The target is a HalOD1 output domain-containing protein from Haloarculaceae.

Target sequence: MASESSRTPGGASGLDRADPGDVIEDVAQVEDGRTLYIAHHDVEEDGLTVTLSLALAAAADSSPTEFLPRFQEYVDPDALDRMFRPQPNGDLRKGGPFQLSIEEYDVEIFNTGRIEIRE

Starting binder: MSKKYSKKQRKLIEAYEKRIEREYKEKYGKPIKAEILAKYPSYRKILKKYDPELGKYVEEYLKLVA

Every structure and every change in binding described here is a computational prediction, and none has been confirmed by measurement.

In the first round, is the binder's I32→H substitution predicted to improve binding? No, it comes out neither better nor worse, so the starting design remains the incumbent, the best so far. Binder position 32 lies in a loop, and histidine rests on target P69 just as isoleucine does. Elsewhere, binder Y24 loses its contact with target T65 while binder D51 gains one. P69 seems to accept a ring as readily as a branched hydrocarbon.

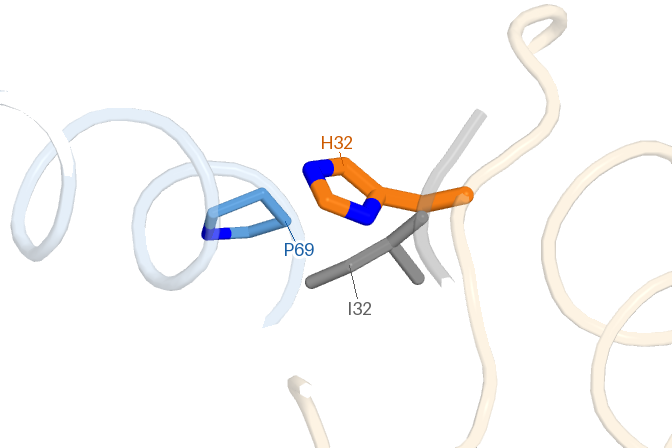
I32→H beside target P69, with the old side chain gray, the new one orange and the target's residues blue. The close-ups each come from a single predicted structure, whose polar contacts are dashed; the text counts only contacts that most of the models share.

Is the variant with M1→Q and Y50→L expected to bind worse than the incumbent? No, they are comparable, and the incumbent stays. Binder position 1 has no steady target contact either way. In the binder's third helix, Y50 hydrogen bonds to the backbone of target G14 and lies against P20, L54 and P64. Leucine keeps only L54 and P64. That hydrophobic contact may suffice, or gains elsewhere may compensate, such as a hydrogen bond from binder Y40 to target Q72.

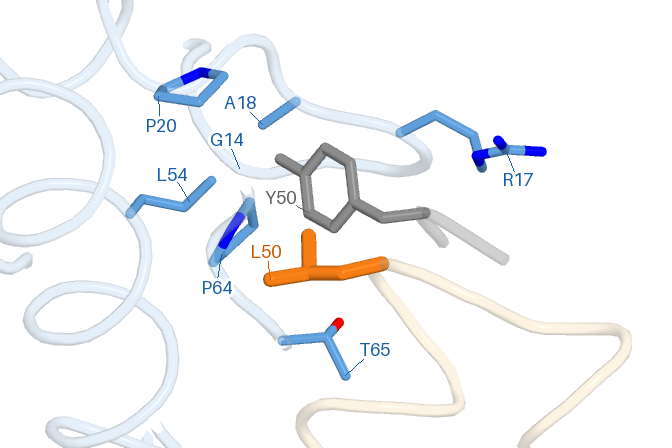
Y50→L with target G14, R17, A18, P20, L54, P64 and T65.

Do Y40→Q and K45→L compromise predicted binding? Yes, and both are set aside. In the incumbent, the binder's loop residue Y40 covers target P77 and D78, while K45 in the third helix lies along target L15 and V50. The variant has no reliable placement on the target, so its contacts cannot be read. Losing the aromatic ring is a plausible cost, but either substitution could be responsible.

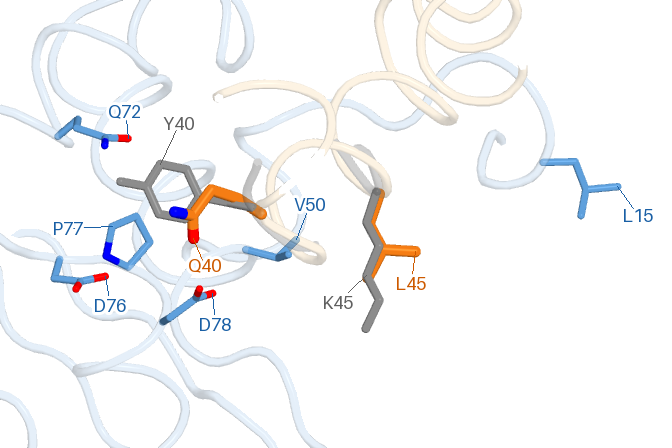
Y40→Q and K45→L with target L15, V50, Q72, D76, P77 and D78.

Do Y24→I and Y40→E strengthen modelled binding? No, it gets much weaker, and no dependable arrangement of the complex emerges. Y24, in the binder's first helix, leans on target T65 and P69 and hydrogen bonds to the backbone of T65 and E66, bonds that an isoleucine side chain cannot make. Glutamate at binder position 40 would bring negative charge toward target D78. Both changes could reasonably hurt.

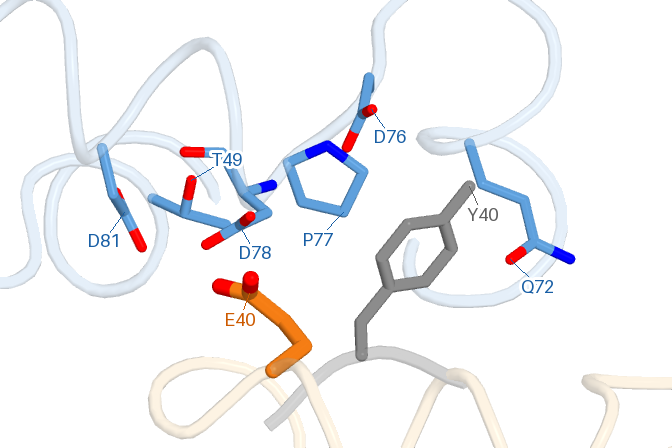
Y40→E with target T49, Q72, D76, P77, D78 and D81.

Is the version with Y40→F and Y43→E predicted to be a better binder than the incumbent? No, it is far poorer. Y43, in the binder's third helix, nestles against target L68, Q72 and P77 and hydrogen bonds to the backbone of L68 and Q72. Glutamate would put a charge on this largely nonpolar patch, a more drastic change than removing the hydroxyl of binder Y40. Still, the variant's position is uncertain, and the milder substitution cannot be cleared.

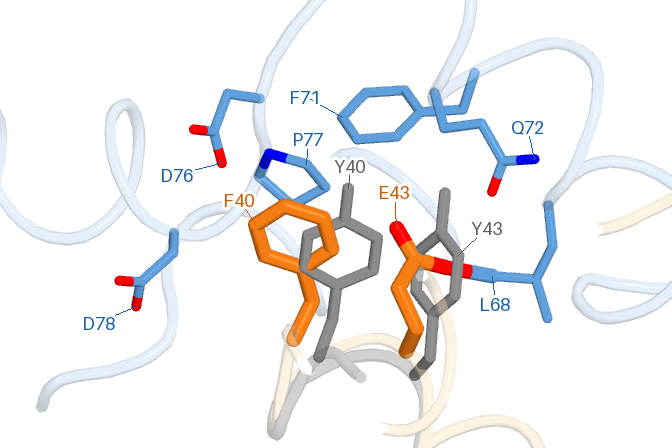
Y43→E and Y40→F with target L68, F71, Q72, D76, P77 and D78.

Could Y28→N and Y40→M give the binder a tighter hold? No, the predicted hold is looser. Y28, in the binder's first helix, lies across target T65 and E66. Asparagine is much shorter, and methionine at binder position 40 offers target P77 a flexible chain in place of a flat ring. The loss of these broad surfaces may matter, although the variant docks too uncertainly to show it.

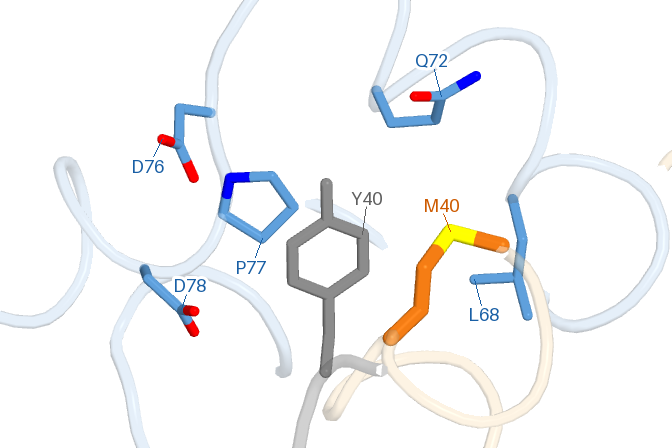
Y40→M, with the variant laid onto the earlier design's pose, near target L68, Q72, D76, P77 and D78.

Does the variant with Y28→K and Y43→V represent an improvement in computed binding? No, it is a regression, again without a trustworthy bound structure. Lysine at binder position 28 could in principle pair with target E66, but any such benefit is not enough here. Valine at binder position 43 is hydrophobic, yet probably too short to span target L68, Q72 and P77 as tyrosine does.

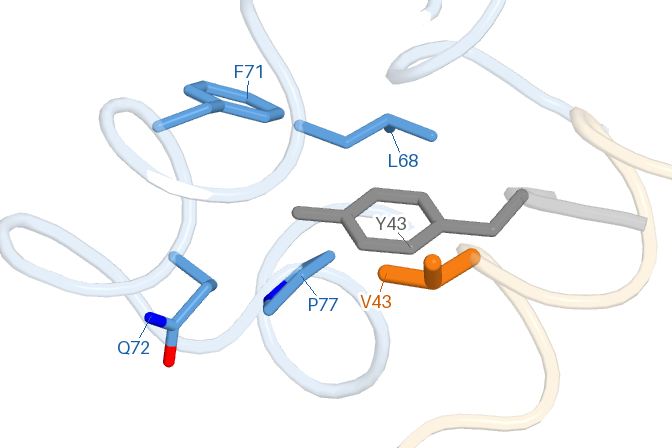
Y43→V with target L68, F71, Q72 and P77.

Is the variant with Y28→L and Y50→M predicted to bind worse than the incumbent? Yes, worse, and its placement is unresolved. The binder gives up one ring on target T65 and E66 and another on target P20, L54 and P64. Since leucine is tolerated at binder position 50 in the second round, suspicion leans toward position 28, though methionine need not behave like leucine.

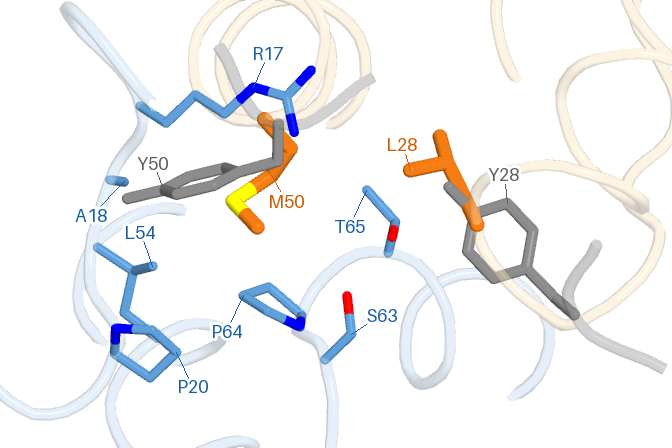
Y50→M and Y28→L with target R17, A18, P20, L54, S63, P64 and T65.

Does K30→R compromise predicted binding? No, it is a large improvement, and this variant becomes the incumbent. In the binder's loop, K30 sits near the like charge of target R70 without packing against it. Arginine keeps that charge but settles onto both P69 and R70. Its flat guanidinium group spreads the charge and can stack against another arginine, which may explain the gain. Binder Y43 also adjusts, reaching target F71 and gaining a hydrogen bond to Q72 while losing the one to the L68 backbone.

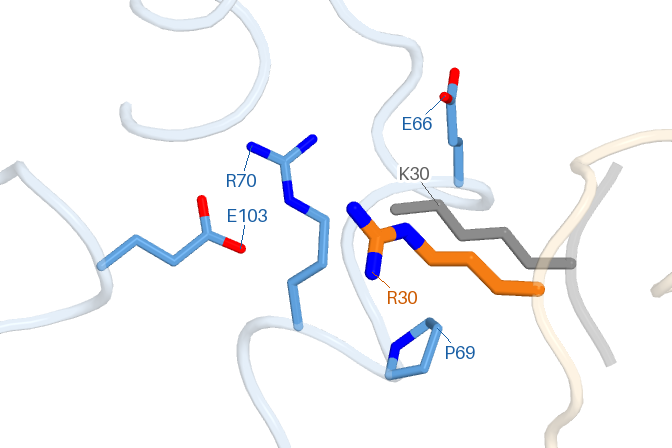
K30→R with target E66, P69, R70 and E103.

Do K39→N and Y43→F strengthen modelled binding? Yes, and both pass into the new incumbent. Phenylalanine at binder position 43 gives up the hydrogen bond to target Q72 but stays against L68, F71, Q72 and P77, suggesting that the ring matters more than the hydroxyl. N39, in the binder's second helix, only grazes target D78, where lysine has no steady contact. Binder R30 now forms a salt bridge with target E66, binder S42 hydrogen bonds to target D81, and binder Y40 reaches target Q72. The credit cannot be divided between the substitutions.

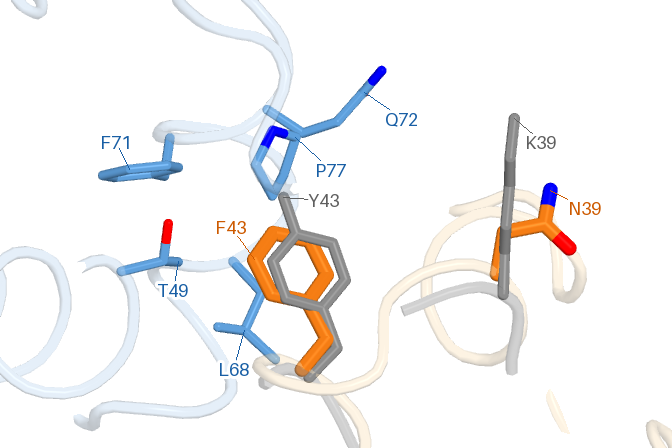
Y43→F and K39→N with target T49, L68, F71, Q72 and P77.

Is the version with F43→M and Y50→G expected to be a better binder than the incumbent? No, it is much poorer, with no convincing fit to the target. Methionine replaces the binder's rigid ring against target L68, F71, Q72 and P77. Glycine leaves no side chain to meet target L54 and P64, which even leucine covers, and it tends to destabilize helices as well.

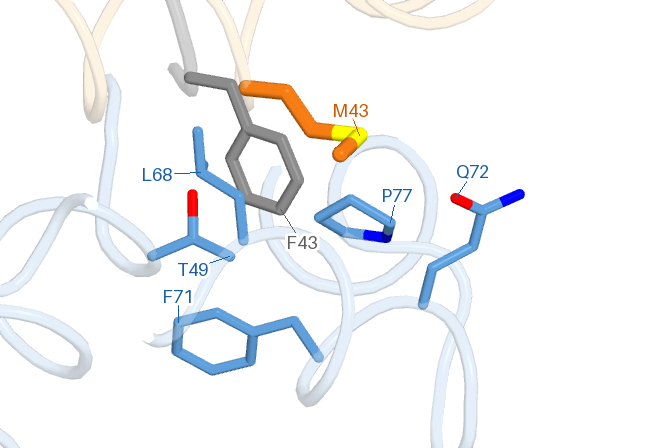
F43→M with target T49, L68, F71, Q72 and P77.

Could L37→N and F43→I give the binder a tighter hold? No, the predicted hold is far looser, and the binder finds no well-defined position. L37, in its second helix, only brushes target L68, and asparagine would make that spot polar. Isoleucine at binder position 43 remains hydrophobic but lacks the ring's breadth. Glutamate, valine, methionine and isoleucine there all appear in losing pairs, which suggests a need for an aromatic side chain without proving it.

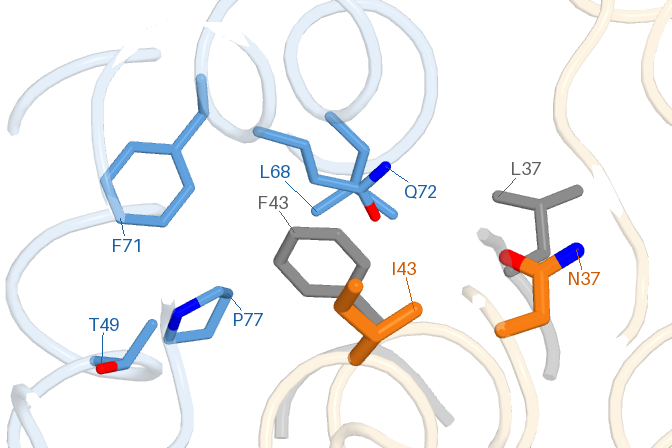
F43→I and L37→N with target T49, L68, F71, Q72 and P77.

Does the variant with Y28→A and K49→S represent an improvement in predicted binding? No, it is a large regression. Alanine at binder position 28 still meets target E66 but loses T65. In the binder's third helix, K49 lies along target L15, whereas serine makes only glancing contact with target R17. Shortening both side chains appears to cost more than binder Y50 recovers through new contacts with target A18.

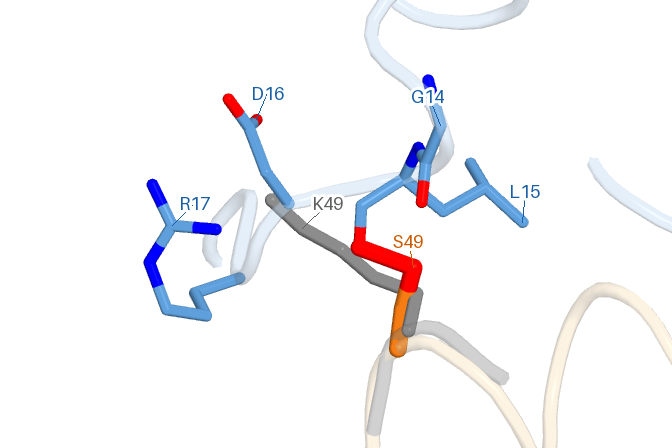
K49→S with target G14, L15, D16 and R17.

Is the variant with Y28→T and Y40→S computed to bind worse than the incumbent? Yes, much worse. Binder T28 reaches target E66 but not T65, and binder S40 keeps target P77 while losing Q72 and D78. Target E66 also loses its salt bridge with binder R30 and its backbone hydrogen bond with binder Y24. Small hydroxyl-bearing residues seem unable to stand in for this pair of tyrosines.

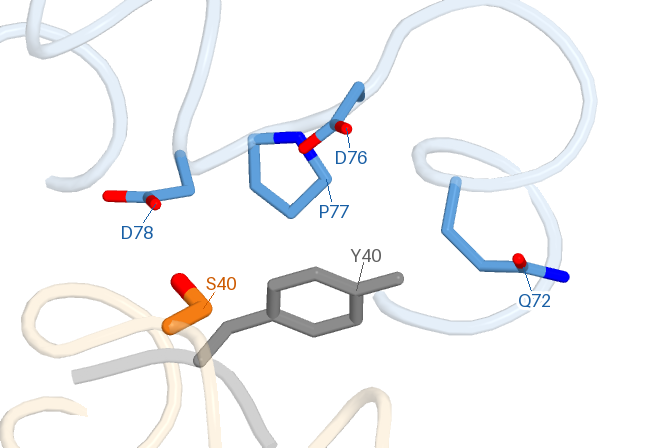
Y40→S with target Q72, D76, P77 and D78.

Do R30→K and P41→K compromise predicted binding? Yes, severely. Lysine at binder position 30 loses the salt bridge with target E66 and the packing on P69 and R70, leaving only the nearby like charge. Binder position 41, in the third helix, just skims target D78 as either residue, though its neighbor S42 loses the hydrogen bond to target D81. The result mirrors the gain from K30→R alone, so losing arginine is the likely main cause, but P41→K may contribute.

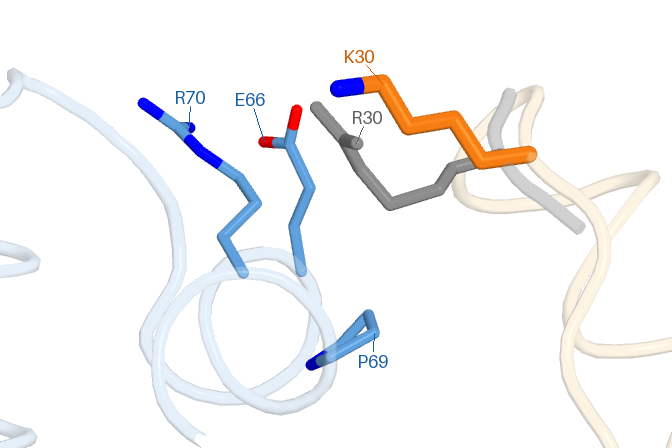
R30→K with target E66, P69 and R70.

Do I36→L and S42→E strengthen modelled binding? No, it becomes far weaker, and the binder shifts on the target. In the binder's third helix, S42 touches target T49 and hydrogen bonds to D81. Glutamate loses both and meets V50 instead, perhaps pushed away by the like charge of D81. In the binder's second helix, leucine at position 36 adds target L68 and P77 to the existing Q72 contact, and binder R30 trades target E66 for E73. New contacts in a displaced complex need not mean a better design.

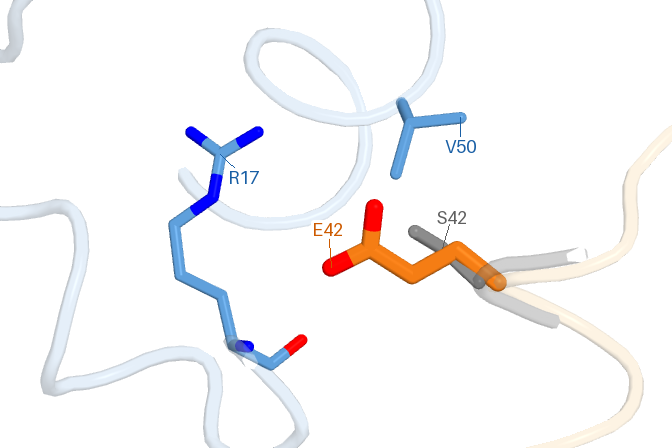
S42→E, with the old binder laid onto the new pose, near target R17 and V50.

Is the version with Y28→K and S42→N predicted to be a better binder than the incumbent? No, it is far poorer. Binder K28 keeps contact with target T65 and E66 and adds a hydrogen bond to T65. Binder N42 retains the bond to target D81 while moving from T49 to V50. These local contacts hardly explain so large a drop. Losses elsewhere may matter, including the salt bridge from binder R30 to target E66 and the contact of binder Y40 with target Q72.

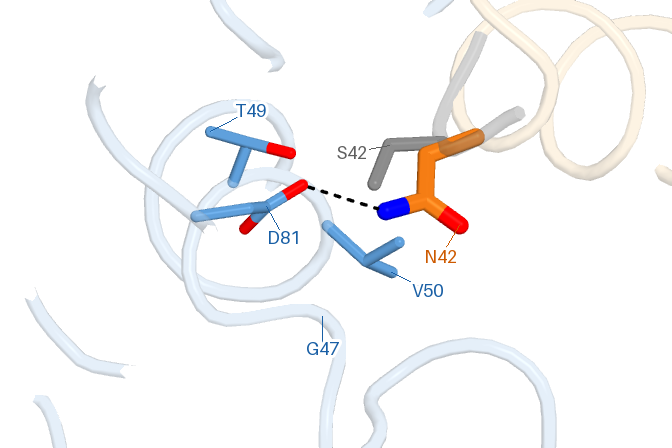
S42→N with target G47, T49, V50 and D81.

Could R22→K and D51→S give the binder a tighter hold? Yes, the predicted hold is tighter, and both substitutions enter the new incumbent. In the loop after the binder's third helix, D51 makes only marginal contact with target T65, whereas the small, neutral serine fits against it and forms a hydrogen bond. Binder L37 and L47 also close onto target L68, although binder R30 leaves target P69. Position 22, in the binder's first helix, has no steady target contact either way, so serine is the likelier contributor, though it is not tested alone.

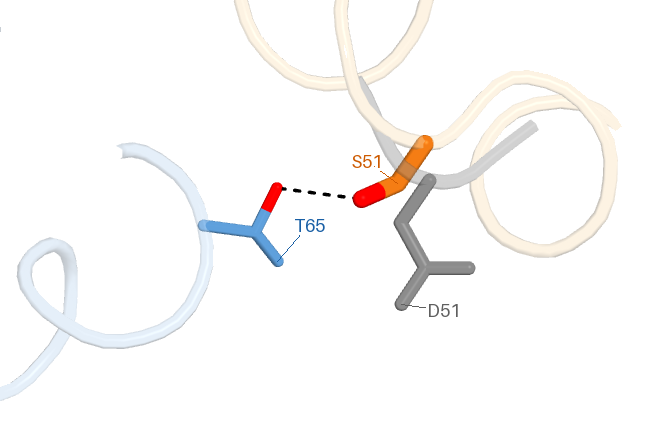
D51→S beside target T65.

Does the Y40→H variant represent an improvement in predicted binding? No, it is a regression, and the incumbent stays. Histidine keeps target P77 and D78 and adds a hydrogen bond to D78, but no longer reaches Q72. Farther away, binder K45 and K49 lose target L15, and binder Y50 loses its bond to the target G14 backbone. With just one substitution made, tyrosine is clearly preferred to histidine here, perhaps because its longer reach helps seat the third helix.

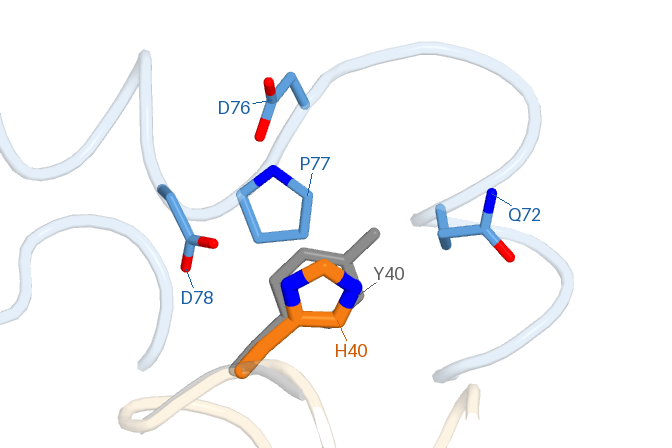
Y40→H with target Q72, D76, P77 and D78.

The best design overall carries R22→K, K30→R, K39→N, Y43→F and D51→S. It is predicted to bind far better than the starting design, through a confidently modelled interface.

Final binder: MSKKYSKKQRKLIEAYEKRIEKEYKEKYGRPIKAEILANYPSFRKILKKYSPELGKYVEEYLKLVA

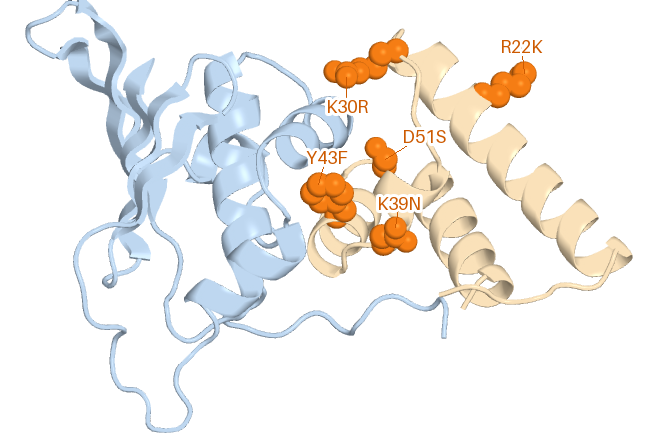
The whole final complex, with the target pale blue, the binder pale orange and the side chains that differ from the start shown as orange spheres.

The predictions favor a binder that covers the target's stretch from P64 to Q72, and nearby P77, with broad side chains. At binder position 43 they favor an aromatic ring, with phenylalanine in the best design, against target L68, F71, Q72 and P77. Binder L37, I46 and L47 add hydrophobic packing around target L68. Tyrosines at binder positions 24 and 28 cover target T65 and E66, and another at 40 spans target Q72, P77 and D78. Most of the evidence for these rings comes from paired substitutions. The clearest single preference is arginine over lysine at binder position 30, beside target E66 and R70.

Around this core, the predictions favor serines at binder positions 42 and 51, hydrogen bonding to target D81 and T65, and retain the long lysines at 45 and 49 along target L15. Binder position 50 appears to need bulk against target L54 and P64, with tyrosine or leucine serving, while position 32 accepts isoleucine or histidine. The modelled results argue against shrinking the interface aromatics to small residues, placing acidic side chains at binder positions 40, 42 or 43, and giving up a broad packing surface for the sake of an extra hydrogen bond.